User: I have an antibody Fv designed against the Veg protein from Clostridia. How does it sit on its target?

Target: MENMKTIASIKRNIQDHVGDKVTLKANGGRKKVLINNGIIESAHPSIFVVRLDSEDQRTVSYSYSDVLTKTVQLDFSL

Starting design: VH: EVTLKESGPALVKPTQTLTLTCTFSGFSLSTSGTAAGWIRQPPGKALEWLANIYWFDDKYYNPSLKNRLTISKDTSKNQVVLTMTNMDPVDTATYYCARSRRAAFMVWGQGTMVTVSS VL: DIQMTQSPSSLSASVGDRVTITCLASEDIDNYLAWYQQKPGKAPKLLIYAASSLQSGVPSRFSGSGSGTDYTLTISSLQPEDFATYYCQQSDDLSLTFGGGTKVEIK

Co-folded model of the target and the binder:
Amino acid sequence: MENMKTIASIKRNIQDHVGDKVTLKANGGRKKVLINNGIIESAHPSIFVVRLDSEDQRTVSYSYSDVLTKTVQLDFSL
Amino acid sequence: EVTLKESGPALVKPTQTLTLTCTFSGFSLSTSGTAAGWIRQPPGKALEWLANIYWFDDKYYNPSLKNRLTISKDTSKNQVVLTMTNMDPVDTATYYCARSRRAAFMVWGQGTMVTVSS
Amino acid sequence: DIQMTQSPSSLSASVGDRVTITCLASEDIDNYLAWYQQKPGKAPKLLIYAASSLQSGVPSRFSGSGSGTDYTLTISSLQPEDFATYYCQQSDDLSLTFGGGTKVEIK
């Protein structure tokens, strides 16, 4: 979870990795921590979209605030 | 294969505005995740970053030059444009455009030399 | 702005030597560091991104290492075609900055 200090830096960093592999760690308080692999599919002004490596190839979206608050954590595995 | 080519004047007088154009080939600026930047290098000196532009028009500028720089893109022409106001002889440099990805400049144009003198 | 101090500013070495170039950041840049090679009259070429990731097509004698503020480019066995100037560049800050460069000359 490198250099996720501000919204601006998070946004720039995710834009730089569109098309790249990513590992997501999603926290739900006392609920299970889910770890998923996927690809950053697109970045938009308020949200970004990840295509998961699941059989159904689902997409999920998060806000840049979700990364700032560590509701979701990203690891770019390049 | 992605290539970039800078175009613009070779000679500019002090106080004039410089406009440089970077034309992309082999890659569309409409593609999500597109990022491009401008970097300059005075003769015999180090590289200096000027500006970056992203697919959805998010823009980042060198803060020491921010008031003099404007970056934009024209996706219909597959071009990125840099405008720099109030040129001075110290701005004499080779100007490069580059495609940015992974927080690095992965593909560079050949550069265009801009001389600022009376 | 994050300042990048590159050393040495120049060096001479023989073919086959191990060459080390260092880059010191004024604050922790968390591996957001790239290395470039530039030959006279040519545009820079990316060698290393993310501190240690080798760009496609770059010979394996080039490697990057380091963390925090201290980063290193290593050429394990210098070749005649490695005569060039090398630059580091940080991308941790929204304002990107380059090091001052290291000129490598072959004896």

Advisor: I mark heavy-chain residues H: and light-chain residues L:, leave target residues unprefixed, and number each chain sequentially. Structures and outcomes here all come from computational prediction, with no assay behind them.

The Fv gathers around the target helix bearing R12, Q15 and D16. In CDR-H2, H:Y54 lies against all three and hydrogen-bonds to D16, while H:F56 reaches the patch at A43, H44 and P45. In CDR-H3, H:R101 and H:R102 form salt bridges with D20. The CDR-L3 backbone hydrogen-bonds to R12, and L:Y32 meets N3 and N13.

User: What does H:S100T do?

Advisor: It outperforms the start in silico and becomes the current lead. This CDR-H3 residue only grazes D16 as either serine or threonine, although H:D58 gains contact with K11. The added methyl may steady the loop, but the local contacts do not explain the gain.

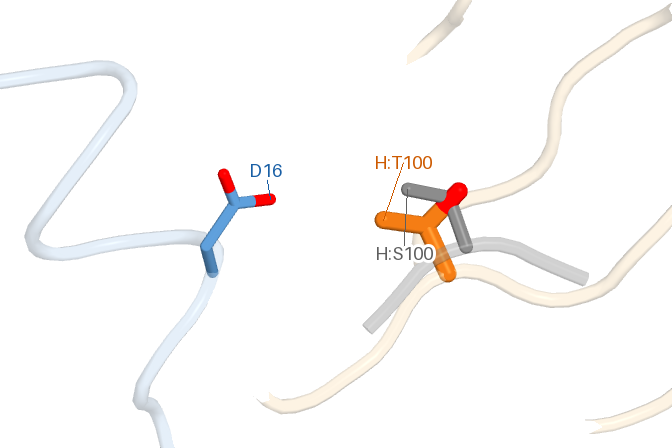
H:S100T beside D16, with the old side chain gray, the new one orange and target residues blue. The close-ups each come from a single predicted structure, whose polar contacts are dashed; some don't hold up in repeat predictions, and the text doesn't count them.

User: And H:A103G, in the same loop?

Advisor: The modelled interface improves, so the glycine is carried forward. Alanine rests against D16, whereas glycine hardly reaches it, and the L:D92 backbone loses its hydrogen bond to R12. Since contact is lost, the benefit may come from reduced crowding or glycine's greater backbone freedom.

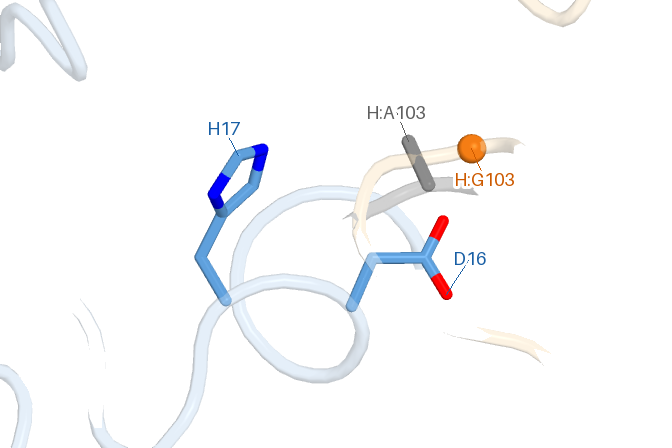
H:A103G with target residues D16 and H17.

User: How does H:S30A fare?

Advisor: It comes out about level, and the current lead stays. Neither serine nor alanine makes lasting contact with the target from this CDR-H1 position, so the hydroxyl appears dispensable.

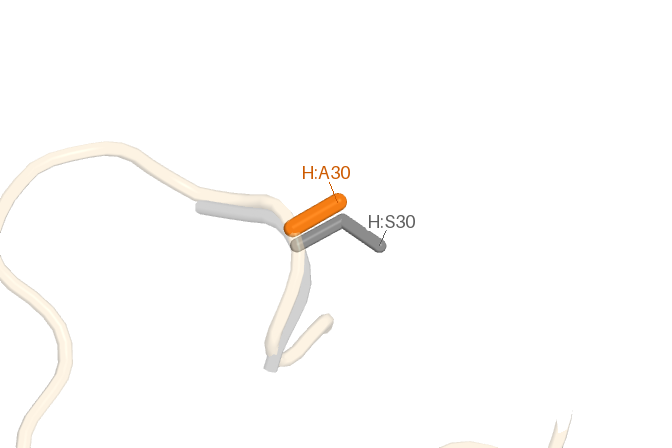
H:S30A, with no target residue near enough to draw.

User: What about L:Y32S with L:D92T?

Advisor: The pair underperforms badly in silico. In CDR-L1, L:Y32 lies against M1 in the current lead, and serine loses steady contact. In CDR-L3, L:D92 packs and hydrogen-bonds with N3, while threonine only brushes N3, M4 and R12. The L:D28 backbone gains a bond to N3, but L:L94 stops packing against R12. Both edits thin the contact with the target's N-terminus, and this step cannot divide the blame.

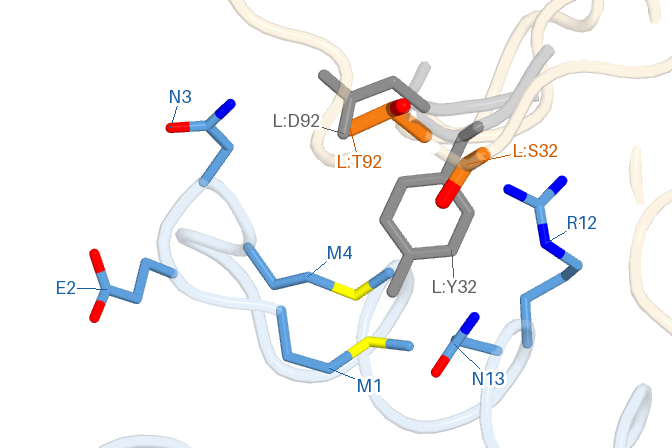
L:D92T and L:Y32S with M1, E2, N3, M4, R12 and N13.

User: What happens with H:G103E, L:S53D and L:S91N together?

Advisor: The modelled interface deteriorates sharply. H:E103 meets N13, hydrogen-bonds to H17 and bonds through its backbone to D16, but also brings its negative charge close to that aspartate. L:D53 loses the serine's faint contact with L78, and L:N91 adds a hydrogen bond to R12 alongside its backbone bond. Despite new bonds elsewhere, H:Y54 lets go of D16 and H:D58 loses its bond to Q15. Charge repulsion is a plausible cause, though no edit is isolated.

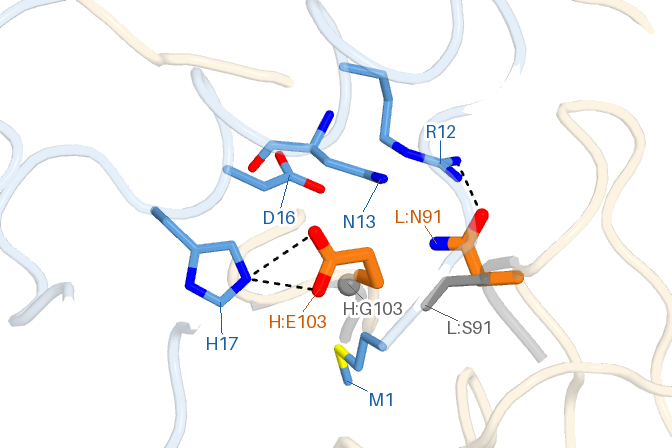
H:G103E and L:S91N with M1, R12, N13, D16 and H17.

User: And L:Y32T alone?

Advisor: It underperforms the current lead in silico. The tyrosine's packing against M1 disappears, and threonine finds no stable partner. As with serine, a short side chain seems unable to span the gap that the ring crosses.

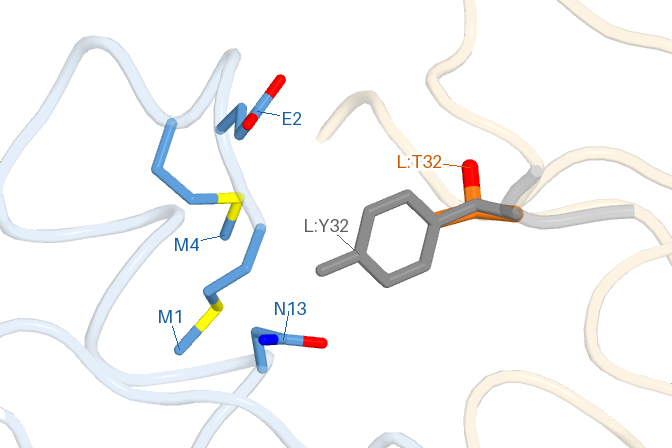
L:Y32T with M1, E2, M4 and N13.

User: What does H:D58P do?

Advisor: Here the modelled interface deteriorates. This CDR-H2 aspartate forms a salt bridge with K11 and a hydrogen bond with Q15. Proline merely skims both, and its side chain can supply neither interaction, which probably accounts for the decline.

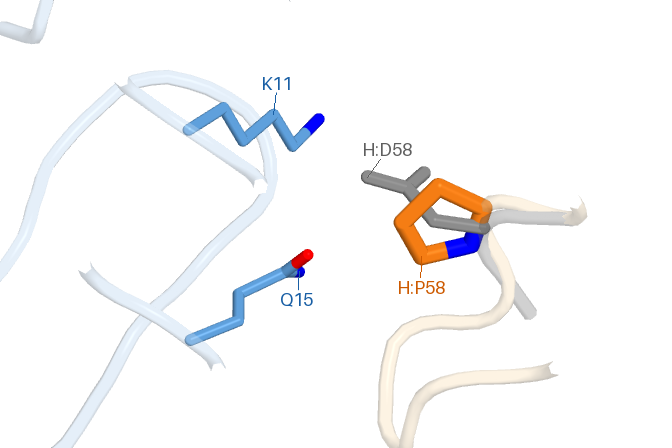
H:D58P beside K11 and Q15.

User: How about H:Y54Q?

Advisor: It underperforms in silico by a wide margin. Glutamine keeps contact with R12 and hydrogen-bonds to Q15 and D16, but lacks the ring's packing against those two. H:D58 also loses its bond to Q15, while L:D92 gains a salt bridge with K5. Hydrogen bonds apparently cannot replace a broad aromatic surface against this helix.

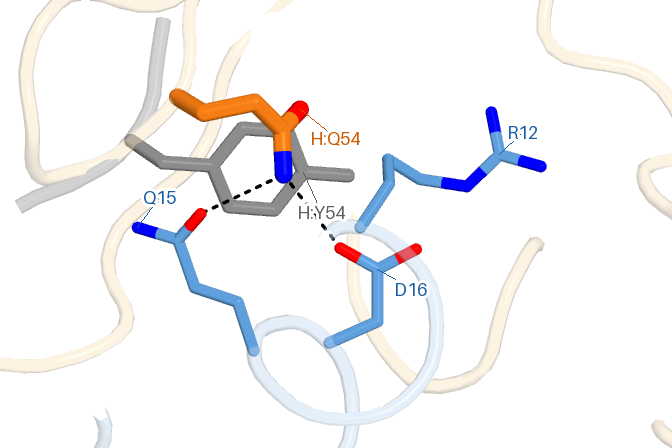
H:Y54Q with R12, Q15 and D16.

User: What comes of combining H:D58F, L:D30N and L:L94M?

Advisor: The modelled interface deteriorates greatly. H:F58 trades the aspartate's salt bridge and hydrogen bond for packing against K11, Q15, H44 and P45. L:N30 removes a like charge near E2, but gives up packing there and a bond to the N3 backbone. L:M94 still covers A8 and S9, with a backbone bond to R12 replacing leucine's packing. The lost polar contacts at H:58 may matter, as with proline, but any of the edits could contribute.

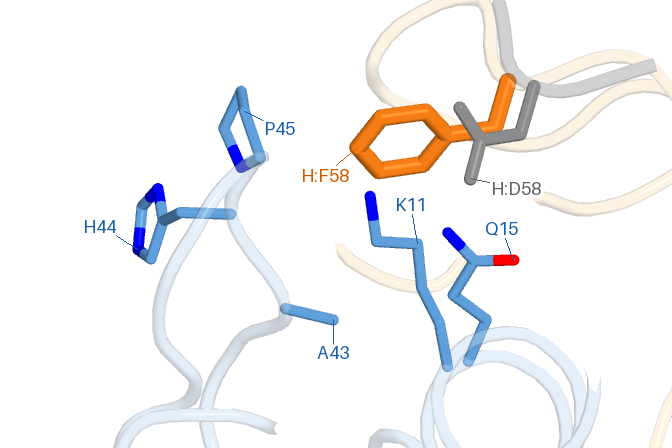
H:D58F with K11, Q15, A43, H44 and P45.

User: And H:D58Q, L:S91L and L:D93V?

Advisor: This step underperforms heavily in silico. In the current lead, H:D58 holds K11 and Q15, and the L:S91 and L:D93 backbones bond to R12. The variant cannot be placed reliably on the target, so there are no new contacts to explain the drop.

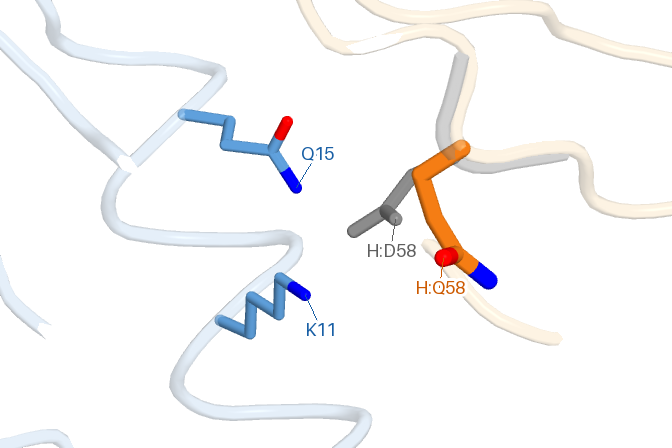
H:D58Q, laid onto the earlier design's pose, with K11 and Q15.

User: What about H:G103R?

Advisor: It falls far below the current lead in silico. Glycine sits just within reach of D16, and with arginine the prediction settles on no trustworthy arrangement. A positive charge might seem suited to D16, but glycine also beats alanine and the glutamate-containing variant, suggesting that space or backbone flexibility matters more here.

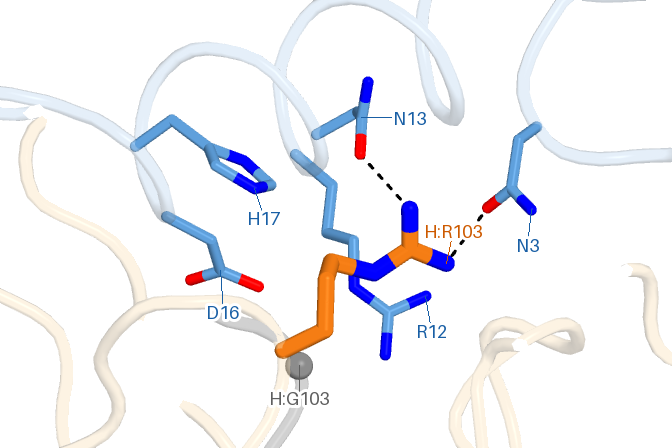
H:G103R with N3, R12, N13, D16 and H17.

User: How do H:W55Q and L:D92F fare together?

Advisor: The modelled interface improves, and both edits join the current lead. H:W55 only brushes Q15 and A43, and glutamine makes no steady contact. L:F92 gives up the hydrogen bond to N3 but lies against both N3 and M4. L:Y32 also gains M4, H:Y60 bonds to Q15 and the L:L94 backbone bonds to R12, while H:R101 loses its bond to V18. Aromatic rings around a hydrophobic methionine offer a plausible explanation, though neither edit is tested alone.

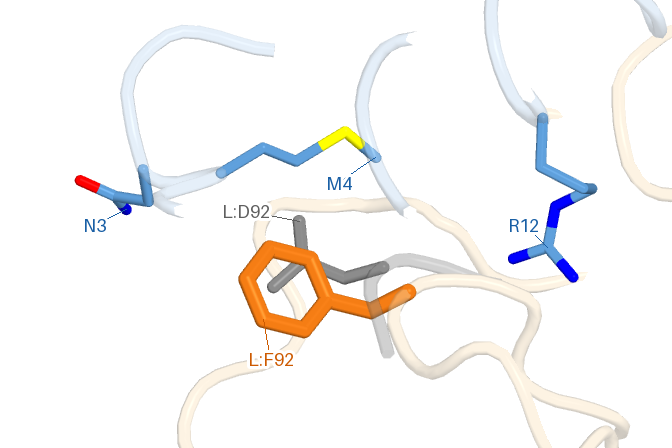
L:D92F with N3, M4 and R12.

User: What does H:Y54S do?

Advisor: It underperforms severely in silico. Tyrosine's packing along R12, Q15 and D16 and its bond to D16 shrink to a glancing contact with Q15. New bonds from H:R101 to V18 and H:G103 to D16 do not compensate. Together with the glutamine result, this points to a need for the ring.

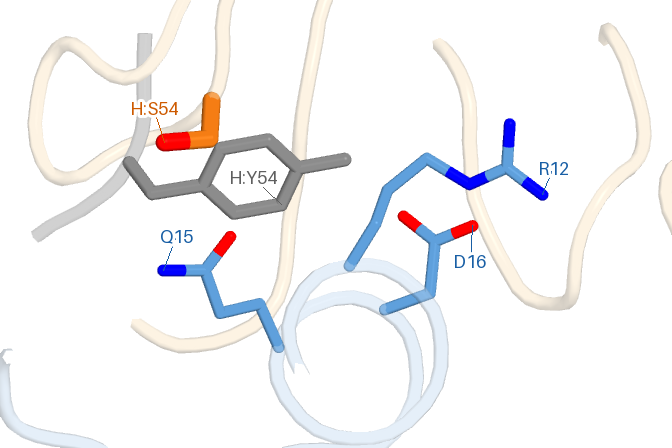
H:Y54S with R12, Q15 and D16.

User: And H:G33Y, L:Y32W and L:L96F?

Advisor: With these, the modelled interface deteriorates markedly. Faint contacts become fuller: H:Y33 packs against V18 and bonds to the Q15 backbone, and L:F96 presses on R12. However, L:W32 lies against N13 and H17, losing tyrosine's packing with M1 and M4 and its bonds to N13 and the M1 backbone. L:L94 also loses its backbone bond to R12. Added bulk may disturb a good fit, but the edits' effects cannot be separated.

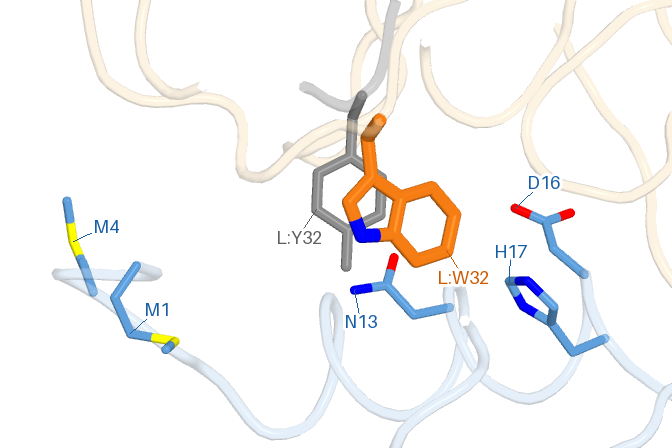
L:Y32W with M1, M4, N13, D16 and H17.

User: What about H:Q55L, L:F92Y and L:L94Y?

Advisor: The trio underperforms in silico by a long way. Beforehand, H:Q55 has no steady partner, L:F92 covers N3 and M4, and L:L94 fits against A8, S9 and R12. Afterwards the binder's placement is too uncertain to read. Crowding in CDR-L3 is only a guess.

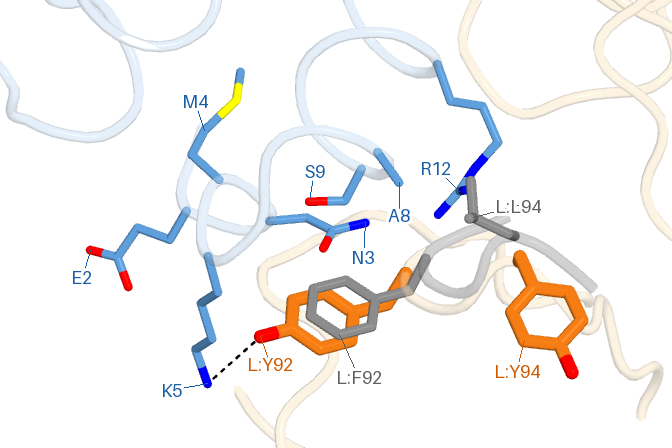
L:F92Y and L:L94Y with E2, N3, M4, K5, A8, S9 and R12.

User: What happens with H:A35G, H:F56L and L:S53T?

Advisor: They outperform the current lead in silico, and all three are kept. H:35 has no steady target contact either way. H:L56 retains phenylalanine's packing against A43, H44 and P45, and adds packing and a backbone bond with Q15. In CDR-L2, L:T53 reaches L78, where serine has no lasting contact. Bonds also shift elsewhere: H:Q55 gains one to Q15, H:T100 to D16 and H:R101 to V18. Meanwhile H:Y60 loses its bond to Q15, and H:Y54 its D16 bond and Q15 packing. This step alone cannot assign the credit.

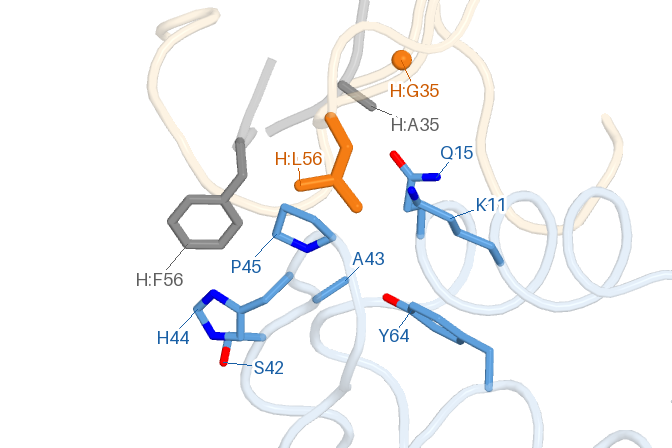
H:F56L and H:A35G with K11, Q15, S42, A43, H44, P45 and Y64.

User: And H:L56F, restoring the phenylalanine?

Advisor: The modelled interface deteriorates, so leucine stays. Phenylalanine still lies against Q15, A43, H44 and P45, but the backbone bond to Q15 disappears. This isolates a benefit of leucine in this design, perhaps because its smaller side chain lets the backbone approach Q15.

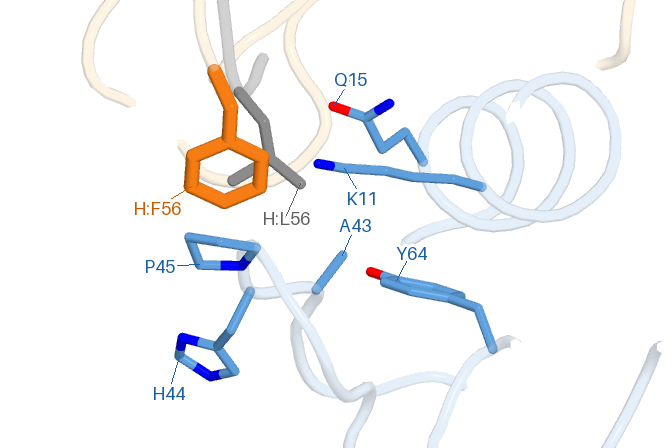
H:L56F with K11, Q15, A43, H44, P45 and Y64.

User: Which design is best overall?

Advisor: The one carrying H:A35G, H:W55Q, H:F56L, H:S100T, H:A103G, L:S53T and L:D92F. It far outperforms the start in silico, and its interface is predicted with confidence.

Final design: VH: EVTLKESGPALVKPTQTLTLTCTFSGFSLSTSGTGAGWIRQPPGKALEWLANIYQLDDKYYNPSLKNRLTISKDTSKNQVVLTMTNMDPVDTATYYCARTRRGAFMVWGQGTMVTVSS VL: DIQMTQSPSSLSASVGDRVTITCLASEDIDNYLAWYQQKPGKAPKLLIYAASTLQSGVPSRFSGSGSGTDYTLTISSLQPEDFATYYCQQSFDLSLTFGGGTKVEIK

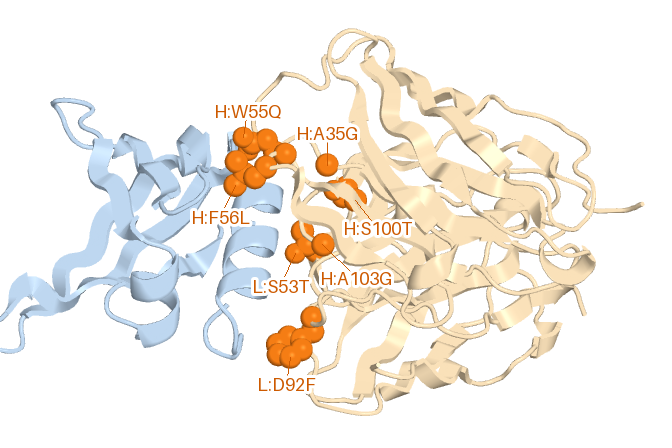
The whole final complex, with the target pale blue, the binder pale orange and side chains that differ from the start as orange spheres.

User: So what does this target want from a binder?

Advisor: The predictions favor a close fit around R12, Q15 and D16. That means an aromatic ring at H:54, leucine over phenylalanine at H:56, and aspartate at H:58 to bond with Q15. Threonine at H:100 and glycine at H:103 are preferred beside D16. H:Y60, L:L94 and the CDR-L3 backbone surround R12, while H:R101 and H:R102 pair with D20, although no step tests those arginines.

At the target's N-terminus, the predictions favor tyrosine at L:32, which both packs and hydrogen-bonds. Phenylalanine at L:92 against M4 also belongs to the best design, as does threonine at L:53 against L78, but each is supported only in combination.

They disfavor smaller polar replacements for H:Y54 or L:Y32, removal of the H:D58 carboxylate, and bulky or charged residues at H:103. Variants that add contacts while disrupting these core ones tend to fare worse in silico.